Researcher: A leucine on a helix rich in acidic residues marks this site on the target, a response regulatory domain-containing protein.

The target sequence is: MRIMVVEDDALIALDIVGLLEDMGHEVIAEAADAPMALNFAERLTPDLALVDVRLAHDSDGGTLARKLYDRFGVRSLFLSGSITEDFRRTMVEINPIGFIDKPLTRRSLSTALASIE

The starting 92-residue minibinder is: MAEMFRRGARKVGKVNNERAKEVLKEFIAEFMKEKMEEREKHAGSESEEDKRISRRYKRARRELRKAYKRAMRSKKPKAVILEFLRRQAREN

Predicted starting complex, target first:
């Protein structure tokens, strides 16, 4: 699959991309904020986005995911340190792939991605 | 990319083991940011030059991830990090 990763923490991004590639997926874009992610989605048309719920600098993963879905039909797999029921409920409208708690593991990624293969 | 690794090696050479771990984390942040920005400028390009650059980036990133994990587990992280940065500077 052709995956975009949206994560502002460089160490977390490095690990996420490494795990995805080890599983045989193609990471076509890595973005640290919402403007960069939207630019990539428009130009590269990813199959899905792995989106950290908490992004820095006035960026917010839920808002980004809604724009990705509304504008490009790109569904999001959310990554969070703690996913609230409010967030889950709010995101239902954009048909999320799923929600994964940090820290990300090969097992949690494989399980979440199996639902769409 | 070679100069980036040479600068990193010089910085790590000047610090102790505990600080070396932090310098590596700073290097990773700089590496990821610089390469993300470069890739954004060339996103969607099918030129052979851009494909070659992308492959070099991906290889270096994989090696960087391995080196980070090794350094964090090591009792001598400075040595692990220096060996990695110097090797990457020679190979890139």
């Amino acid at each position: 699959m052709r995956i975009m990763v949206v994560e502002d923490d460089a160490l977390i991004a490095l690990d996420i991309v490494g795990l995805l590639e080890d599983m045989g997926h193609e990471v076509i874009a890595e973005a640290a904020d919402a403007p960069m992610a939207l630019n990539f989605a428009e130009r590269l048309t990813p199959d899905l986005a792995l989106v950290d719920v908490r992004l820095a600098h006035d960026s917010d993963g839920g808002t980004l995911a809604r724009k990705l879905y509304d504008r490009f039909g790109v569904r999001s797999l959310f990554l969070s340190g703690s996913i609230t029921e409010d967030f889950r409920r709010t995101m239902v409208e954009i048909n999320p792939i799923g929600f994964i708690d940090k820290p990300l593991t090969r097992r949690s990624l494989s399980t979440a991605l199996a639902s769409i293969e | 990319m070679a100069e980036m690794f040479r600068r990193g090696a010089r910085k790590v050479g000047k610090v102790n083991n505990e600080r070396a771990k932090e310098v590596l984390k700073e290097f990773i942040a700089e590496f990821m940011k610089e390469k993300m920005e470069e890739r954004e400028k060339h996103a969607g390009s099918e030129s052979e030059e851009d494909k070659r650059i992308s492959r070099r980036y991906k290889r270096a990133r994989r090696e960087l991830r391995k080196a980070y994990k090794r350094a964090m587990r090591s009792k001598k992280p400075k040595a692990v990090i220096l060996e990695f940065l110097r090797r990457q500077a020679r190979e890139n």

How do they meet?

Modeller: All structures and outcomes here come from computed predictions, not measurements. The binder's second helix runs from target Leu11 and Leu14 past Glu30 to Phe40. Its third helix also covers Leu14 and faces target Asp15, Glu21 and Asp22. Each candidate is made from, and compared with, the incumbent, the best design so far.

Researcher: Suppose A43P+R61M were present. Would this be a poorer binder?

Modeller: Yes, a far poorer one is predicted. Binder Pro43 loses the alanine's contacts with target Phe40 and Leu44. Binder Met61 still lies against target Leu14 and Val17, but cannot form arginine's salt bridges to Glu21 and Glu30. Either loss could matter.

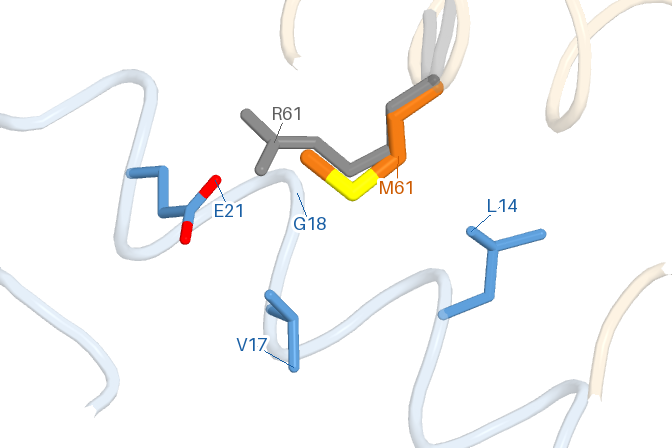
R61M near target Leu14, Val17, Gly18 and Glu21, with the old binder overlaid on the new pose, the old side chain gray, the new orange and target residues blue. These views use one predicted model apiece and draw its polar contacts as dashes; only those that persist from model to model count as bonds in the text.

Researcher: Quick check on M36R+R39M+R65P: gain, loss, or wash?

Modeller: A large predicted loss. Binder Arg36 hydrogen-bonds to the target backbone, but Met39 gives up a salt bridge to target Glu30, and binder Pro65 forfeits those to target Asp15 and Asp22. Proline may also distort the third helix.

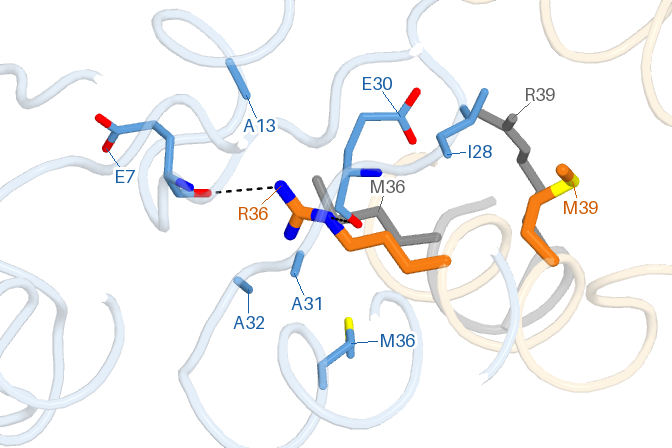
M36R and R39M near target Glu7, Glu30, Ala32 and Met36.

Researcher: How does R39M+E40L stack up against the incumbent?

Modeller: Ahead in predicted binding, so it becomes the incumbent. Binder Met39 leaves target Glu30 for Phe40, while binder Lys35 takes over the salt bridge. Binder Leu40 rests against target Asn39 and Phe40, losing a hydrogen bond to the former but keeping the backbone one to Arg43. Nonpolar neighbours plausibly suit the aromatic ring better than charged ones.

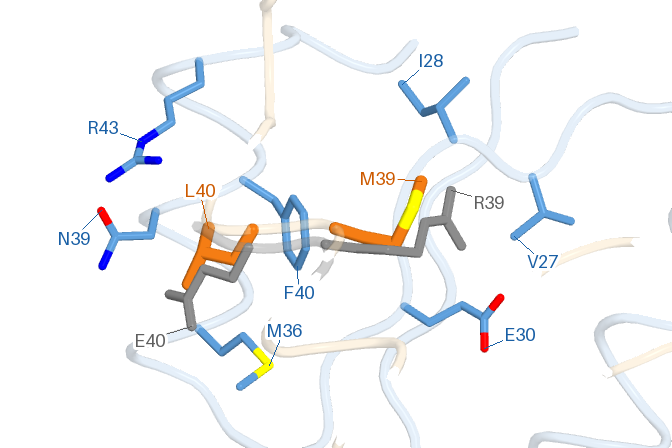
E40L and R39M near target Glu30, Asn39, Phe40 and Arg43.

Researcher: Is R61V+Y68M better, worse, or the same for binding?

Modeller: About the same, as modelled, so the incumbent stays. Binder Val61 keeps contact with target Leu14 and Val17 without the salt bridges, and binder Met68 reaches target Leu14 as well as Leu11. Either those bridges are dispensable or new packing offsets their loss.

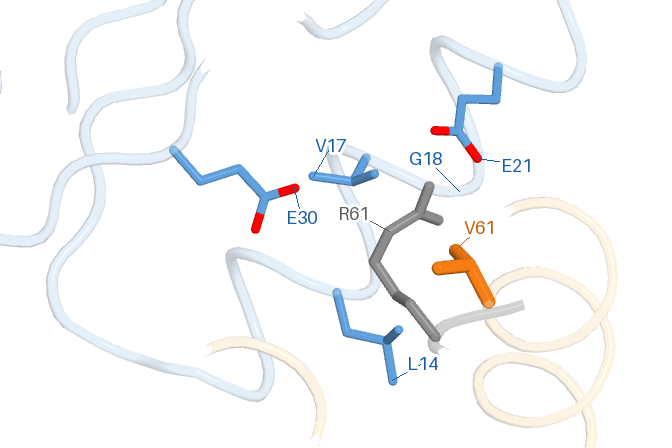
R61V near target Leu14, Val17, Glu21 and Glu30.

Researcher: Is the binder worse after A43M+R65E?

Modeller: Yes, it is expected to bind worse. Binder Met43 touches the same target residues as alanine. Binder Glu65, however, loses arginine's two salt bridges and puts a negative charge beside target Asp15, making charge mismatch the likelier cause.

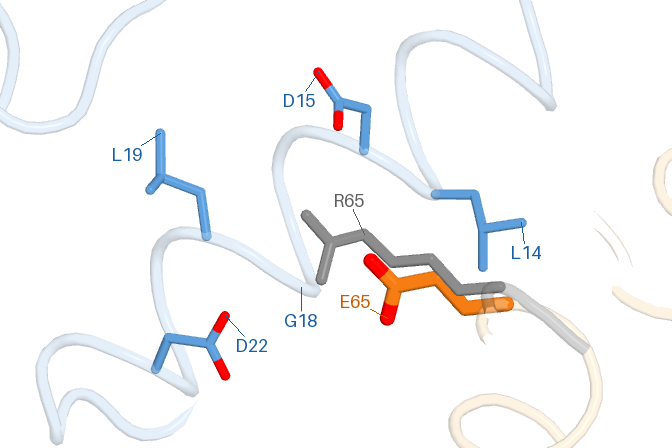
R65E near target Leu14, Asp15 and Asp22.

Researcher: Rate M32F+M39W as positive, negative, or null for affinity.

Modeller: Negative, by prediction. Binder Phe32 covers target Ala10, Ala13 and Leu14, as methionine does. Binder Trp39 meets target Ile28 instead of Phe40, and binder Leu40 and Ala43 each lose a contact. The added bulk may unsettle that end of the interface.

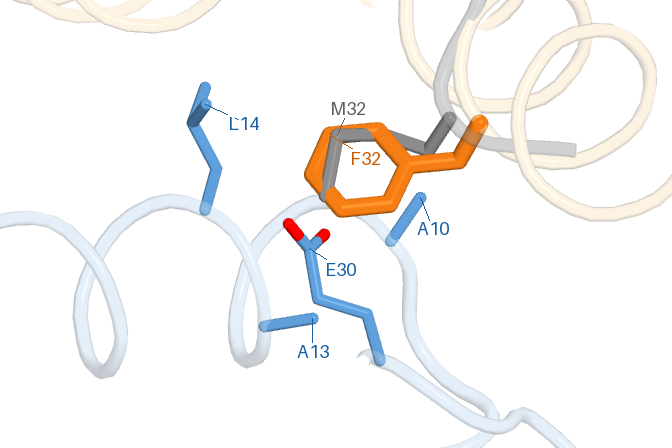
M32F near target Ala10, Ala13, Leu14 and Glu30.

Researcher: Suppose the candidate carried I28L+K69L. Would it bind more poorly?

Modeller: Yes, more poorly in the prediction. Binder Leu28 retains isoleucine's contacts with target Ala10, Leu11 and Leu14, and binder Leu69 loses only a glancing contact with target Asp15. Binder Met39 slips off target Phe40, but these small changes do not clearly explain the result.

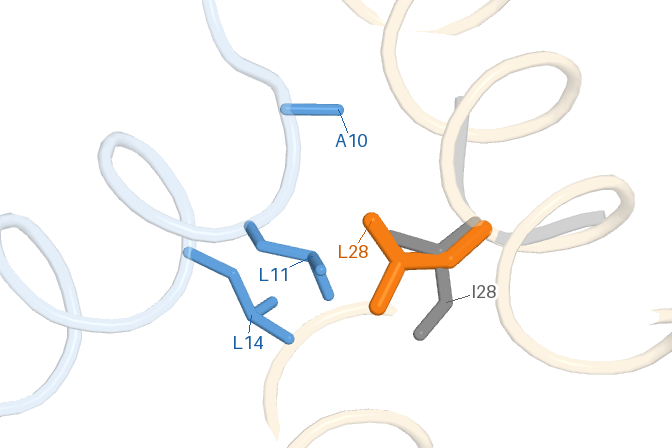
I28L near target Ala10, Leu11 and Leu14.

Researcher: Quick check on R61I+R65M: gain, loss, or wash?

Modeller: A large computed loss. Both new side chains touch only target Leu14, whereas the arginines also pair with target Asp15, Glu21, Asp22 and Glu30. Nonpolar contact alone seems a poor match for this acidic surface.

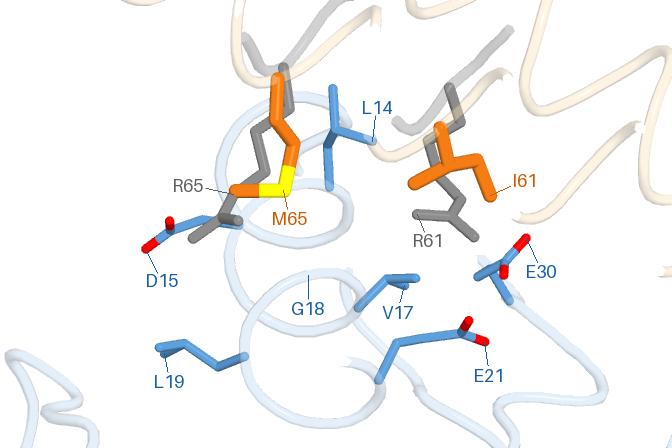
R65M and R61I near target Leu14, Asp15, Glu21 and Glu30.

Researcher: How does K35F+K58I compare with the incumbent?

Modeller: Ahead in predicted binding, and both mutations carry forward. Binder Phe35 lies against target Glu30 in place of a salt bridge. Binder Ile58 has no lasting target contact, where lysine grazes target Glu21, Glu26 and Val27. Binder Met32 also loses some packing, so the contacts leave this gain unexplained.

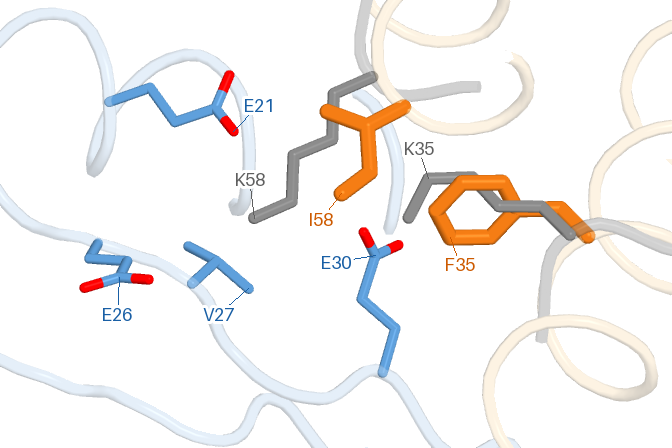
K35F and K58I near target Glu21, Glu26, Val27 and Glu30.

Researcher: Is R61L+R65K better, worse, or the same?

Modeller: Far worse, as modelled. Binder Leu61 keeps only the nonpolar contacts with target Leu14 and Val17. Binder Lys65 hydrogen-bonds to the backbone of target Asp15 but makes neither of arginine's salt bridges, and the pose shifts. Charge alone may not replace arginine's reach and broad, forked tip.

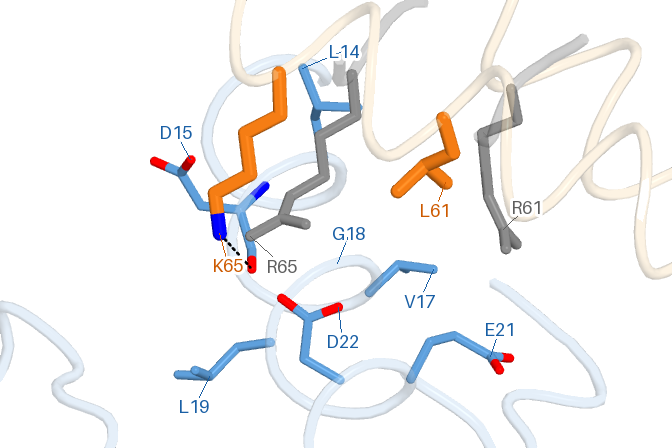
R65K and R61L near target Leu14, Asp15, Glu21 and Asp22.

Researcher: Does G44F+R62Y leave a worse binder than the incumbent?

Modeller: Yes, predicted binding is far worse. Binder Tyr62 loses the salt bridge to target Glu21 and merely brushes Asp22. Binder Phe44 leans on target Arg43, which loses its backbone hydrogen bond with binder Leu40. Both the missing charge and the loss of a flexible loop glycine could contribute.

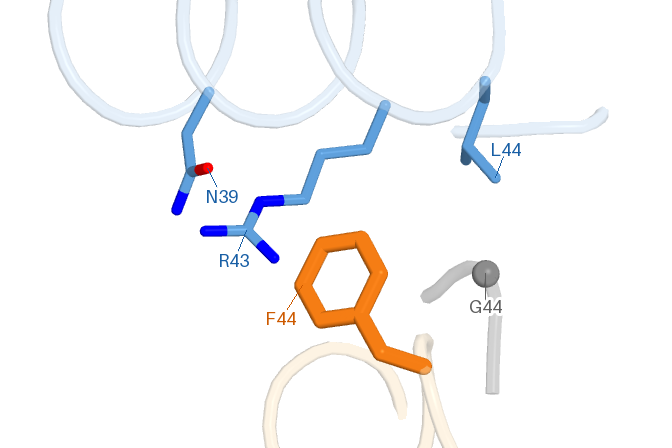
G44F near target Asn39, Arg43 and Leu44.

Researcher: Rate F35R+L40H+Y68W for affinity: positive, negative, or null?

Modeller: Strongly negative, by prediction. Binder Arg35 forms a salt bridge with target Glu30, and binder Trp68 meets target Leu11 as tyrosine does. Binder His40 stays on target Phe40 but loses leucine's contacts with target Met36 and Asn39. That thinner packing is a possible cause, though no mutation is isolated.

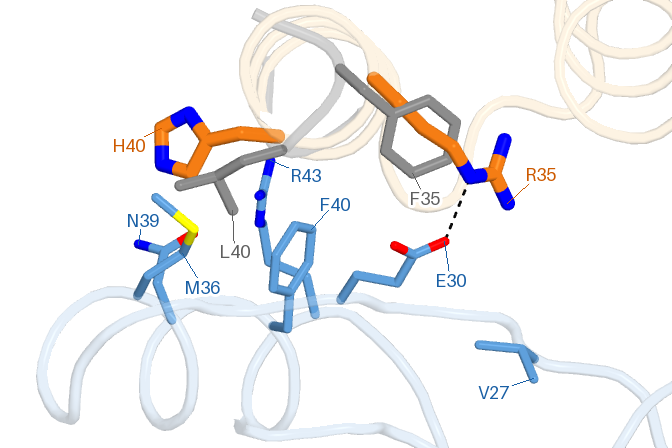
L40H and F35R near target Glu30, Met36, Asn39 and Phe40.

Researcher: Suppose F35K+M36N+H42I were present. Would binding be poorer?

Modeller: No, it is predicted to be better, and this becomes the incumbent. Binder Lys35 returns, restoring its salt bridge to target Glu30. The smaller binder Asn36 keeps target Glu30 and Met36 while releasing Ala31 and Ala32, and binder Met32 regains target Ala13 and Leu14. Binder position 42 has no stable target contact before or after, so any effect there is probably indirect.

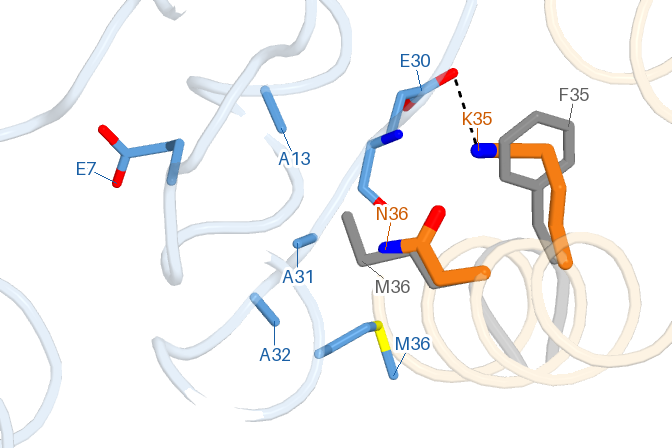
M36N and F35K near target Glu30, Ala31, Ala32 and Met36.

Researcher: Quick check on N36F+R65H: gain, loss, or wash?

Modeller: A large predicted loss. Binder Phe36 adds contacts with target Ala31 and Ala32, but binder His65 replaces two salt bridges with a hydrogen bond to target Asp15. Binder Arg61 also parts from target Glu30. Histidine, shorter and mostly neutral, probably cannot span the two aspartates.

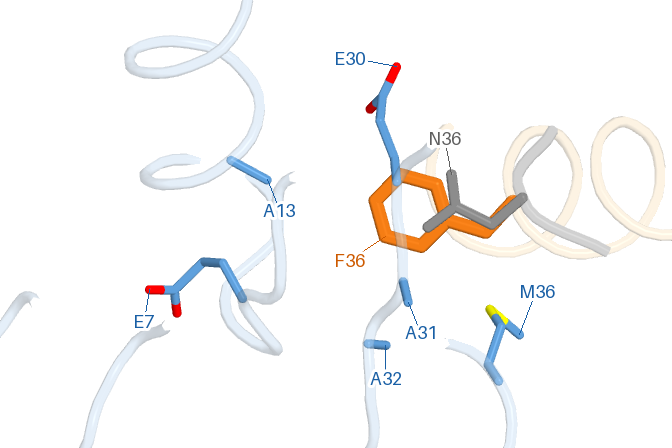
N36F near target Glu30, Ala31, Ala32 and Met36.

Researcher: How does M39Y+A43L stack up?

Modeller: Behind the incumbent in modelled binding. Binder Tyr39 loses methionine's light touch on target Phe40, and binder Leu43 finds no partners beyond alanine's. Binder Asn36 comes away from target Glu30 and Met36, suggesting that larger side chains disturb how the helix sits.

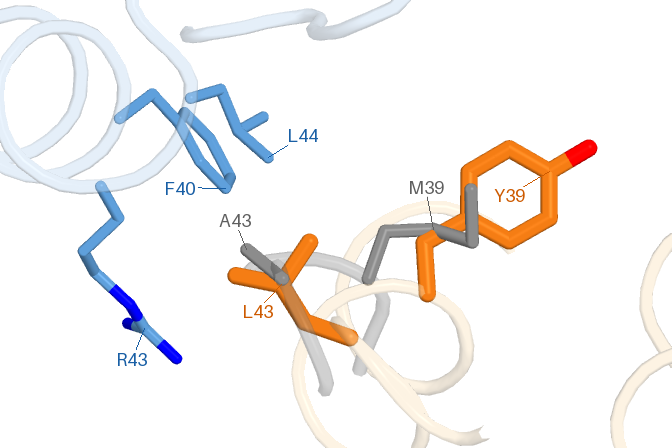
A43L and M39Y near target Phe40, Arg43 and Leu44.

Researcher: Is L40I+A43I better, worse, or the same?

Modeller: Worse, by prediction. Binder Ile40 touches target Met36 and Phe40 but loses Asn39 and the backbone hydrogen bond to Arg43. Binder Ile43 keeps alanine's partners, while binder Asn36 again loses its contacts. Branching close to the backbone may fit poorly here.

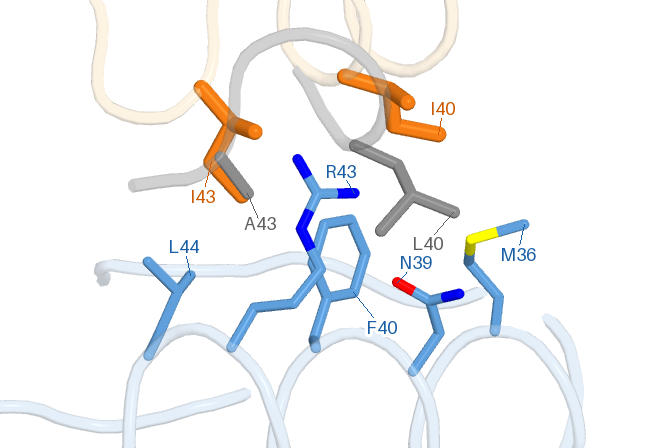
L40I and A43I near target Met36, Asn39, Phe40, Arg43 and Leu44.

Researcher: Which design is best overall?

Modeller: The one carrying M36N+R39M+E40L+H42I+K58I. It is predicted to bind far better than the start, and its interface is modelled with confidence.

Its sequence is: MAEMFRRGARKVGKVNNERAKEVLKEFIAEFMKEKNEEMLKIAGSESEEDKRISRRYIRARRELRKAYKRAMRSKKPKAVILEFLRRQAREN

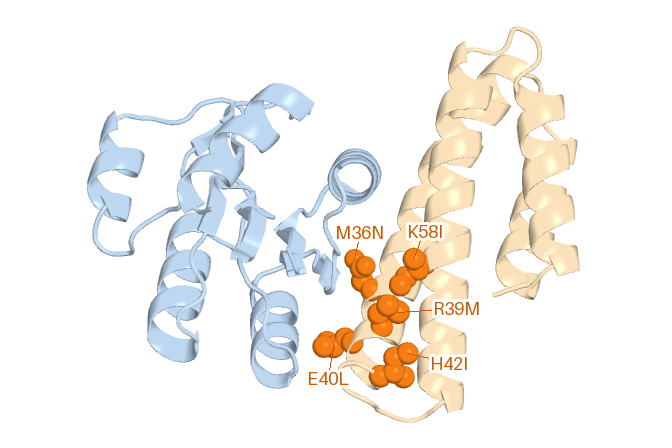
The whole final complex, with the target pale blue, the binder pale orange and side chains that differ from the start as orange spheres.

Researcher: What does this target want from a binder?

Modeller: The predictions favor a nonpolar centre bordered by positive charge. Binder Ile28 and Met32 cover the patch around target Ala10 and Leu14, with binder Lys25 and Tyr68 against target Leu11. Binder Arg65 pairs with target Asp15 and Asp22, while binder Lys35, Arg61 and Arg62 serve target Glu21 and Glu30 between them. Every candidate replacing Arg65 falls behind, whereas Lys35 and Arg61 can each be replaced in one combination without a drop.

Around target Phe40, they favor leucine at binder position 40 and a small alanine at 43, with a compact asparagine at 36 nearby. Because mutations come in groups, these individual preferences remain inferences. The predictions argue against stripping arginines from the third helix, placing an acid beside target Asp15, putting proline at the interface, or enlarging binder loop positions 43 and 44.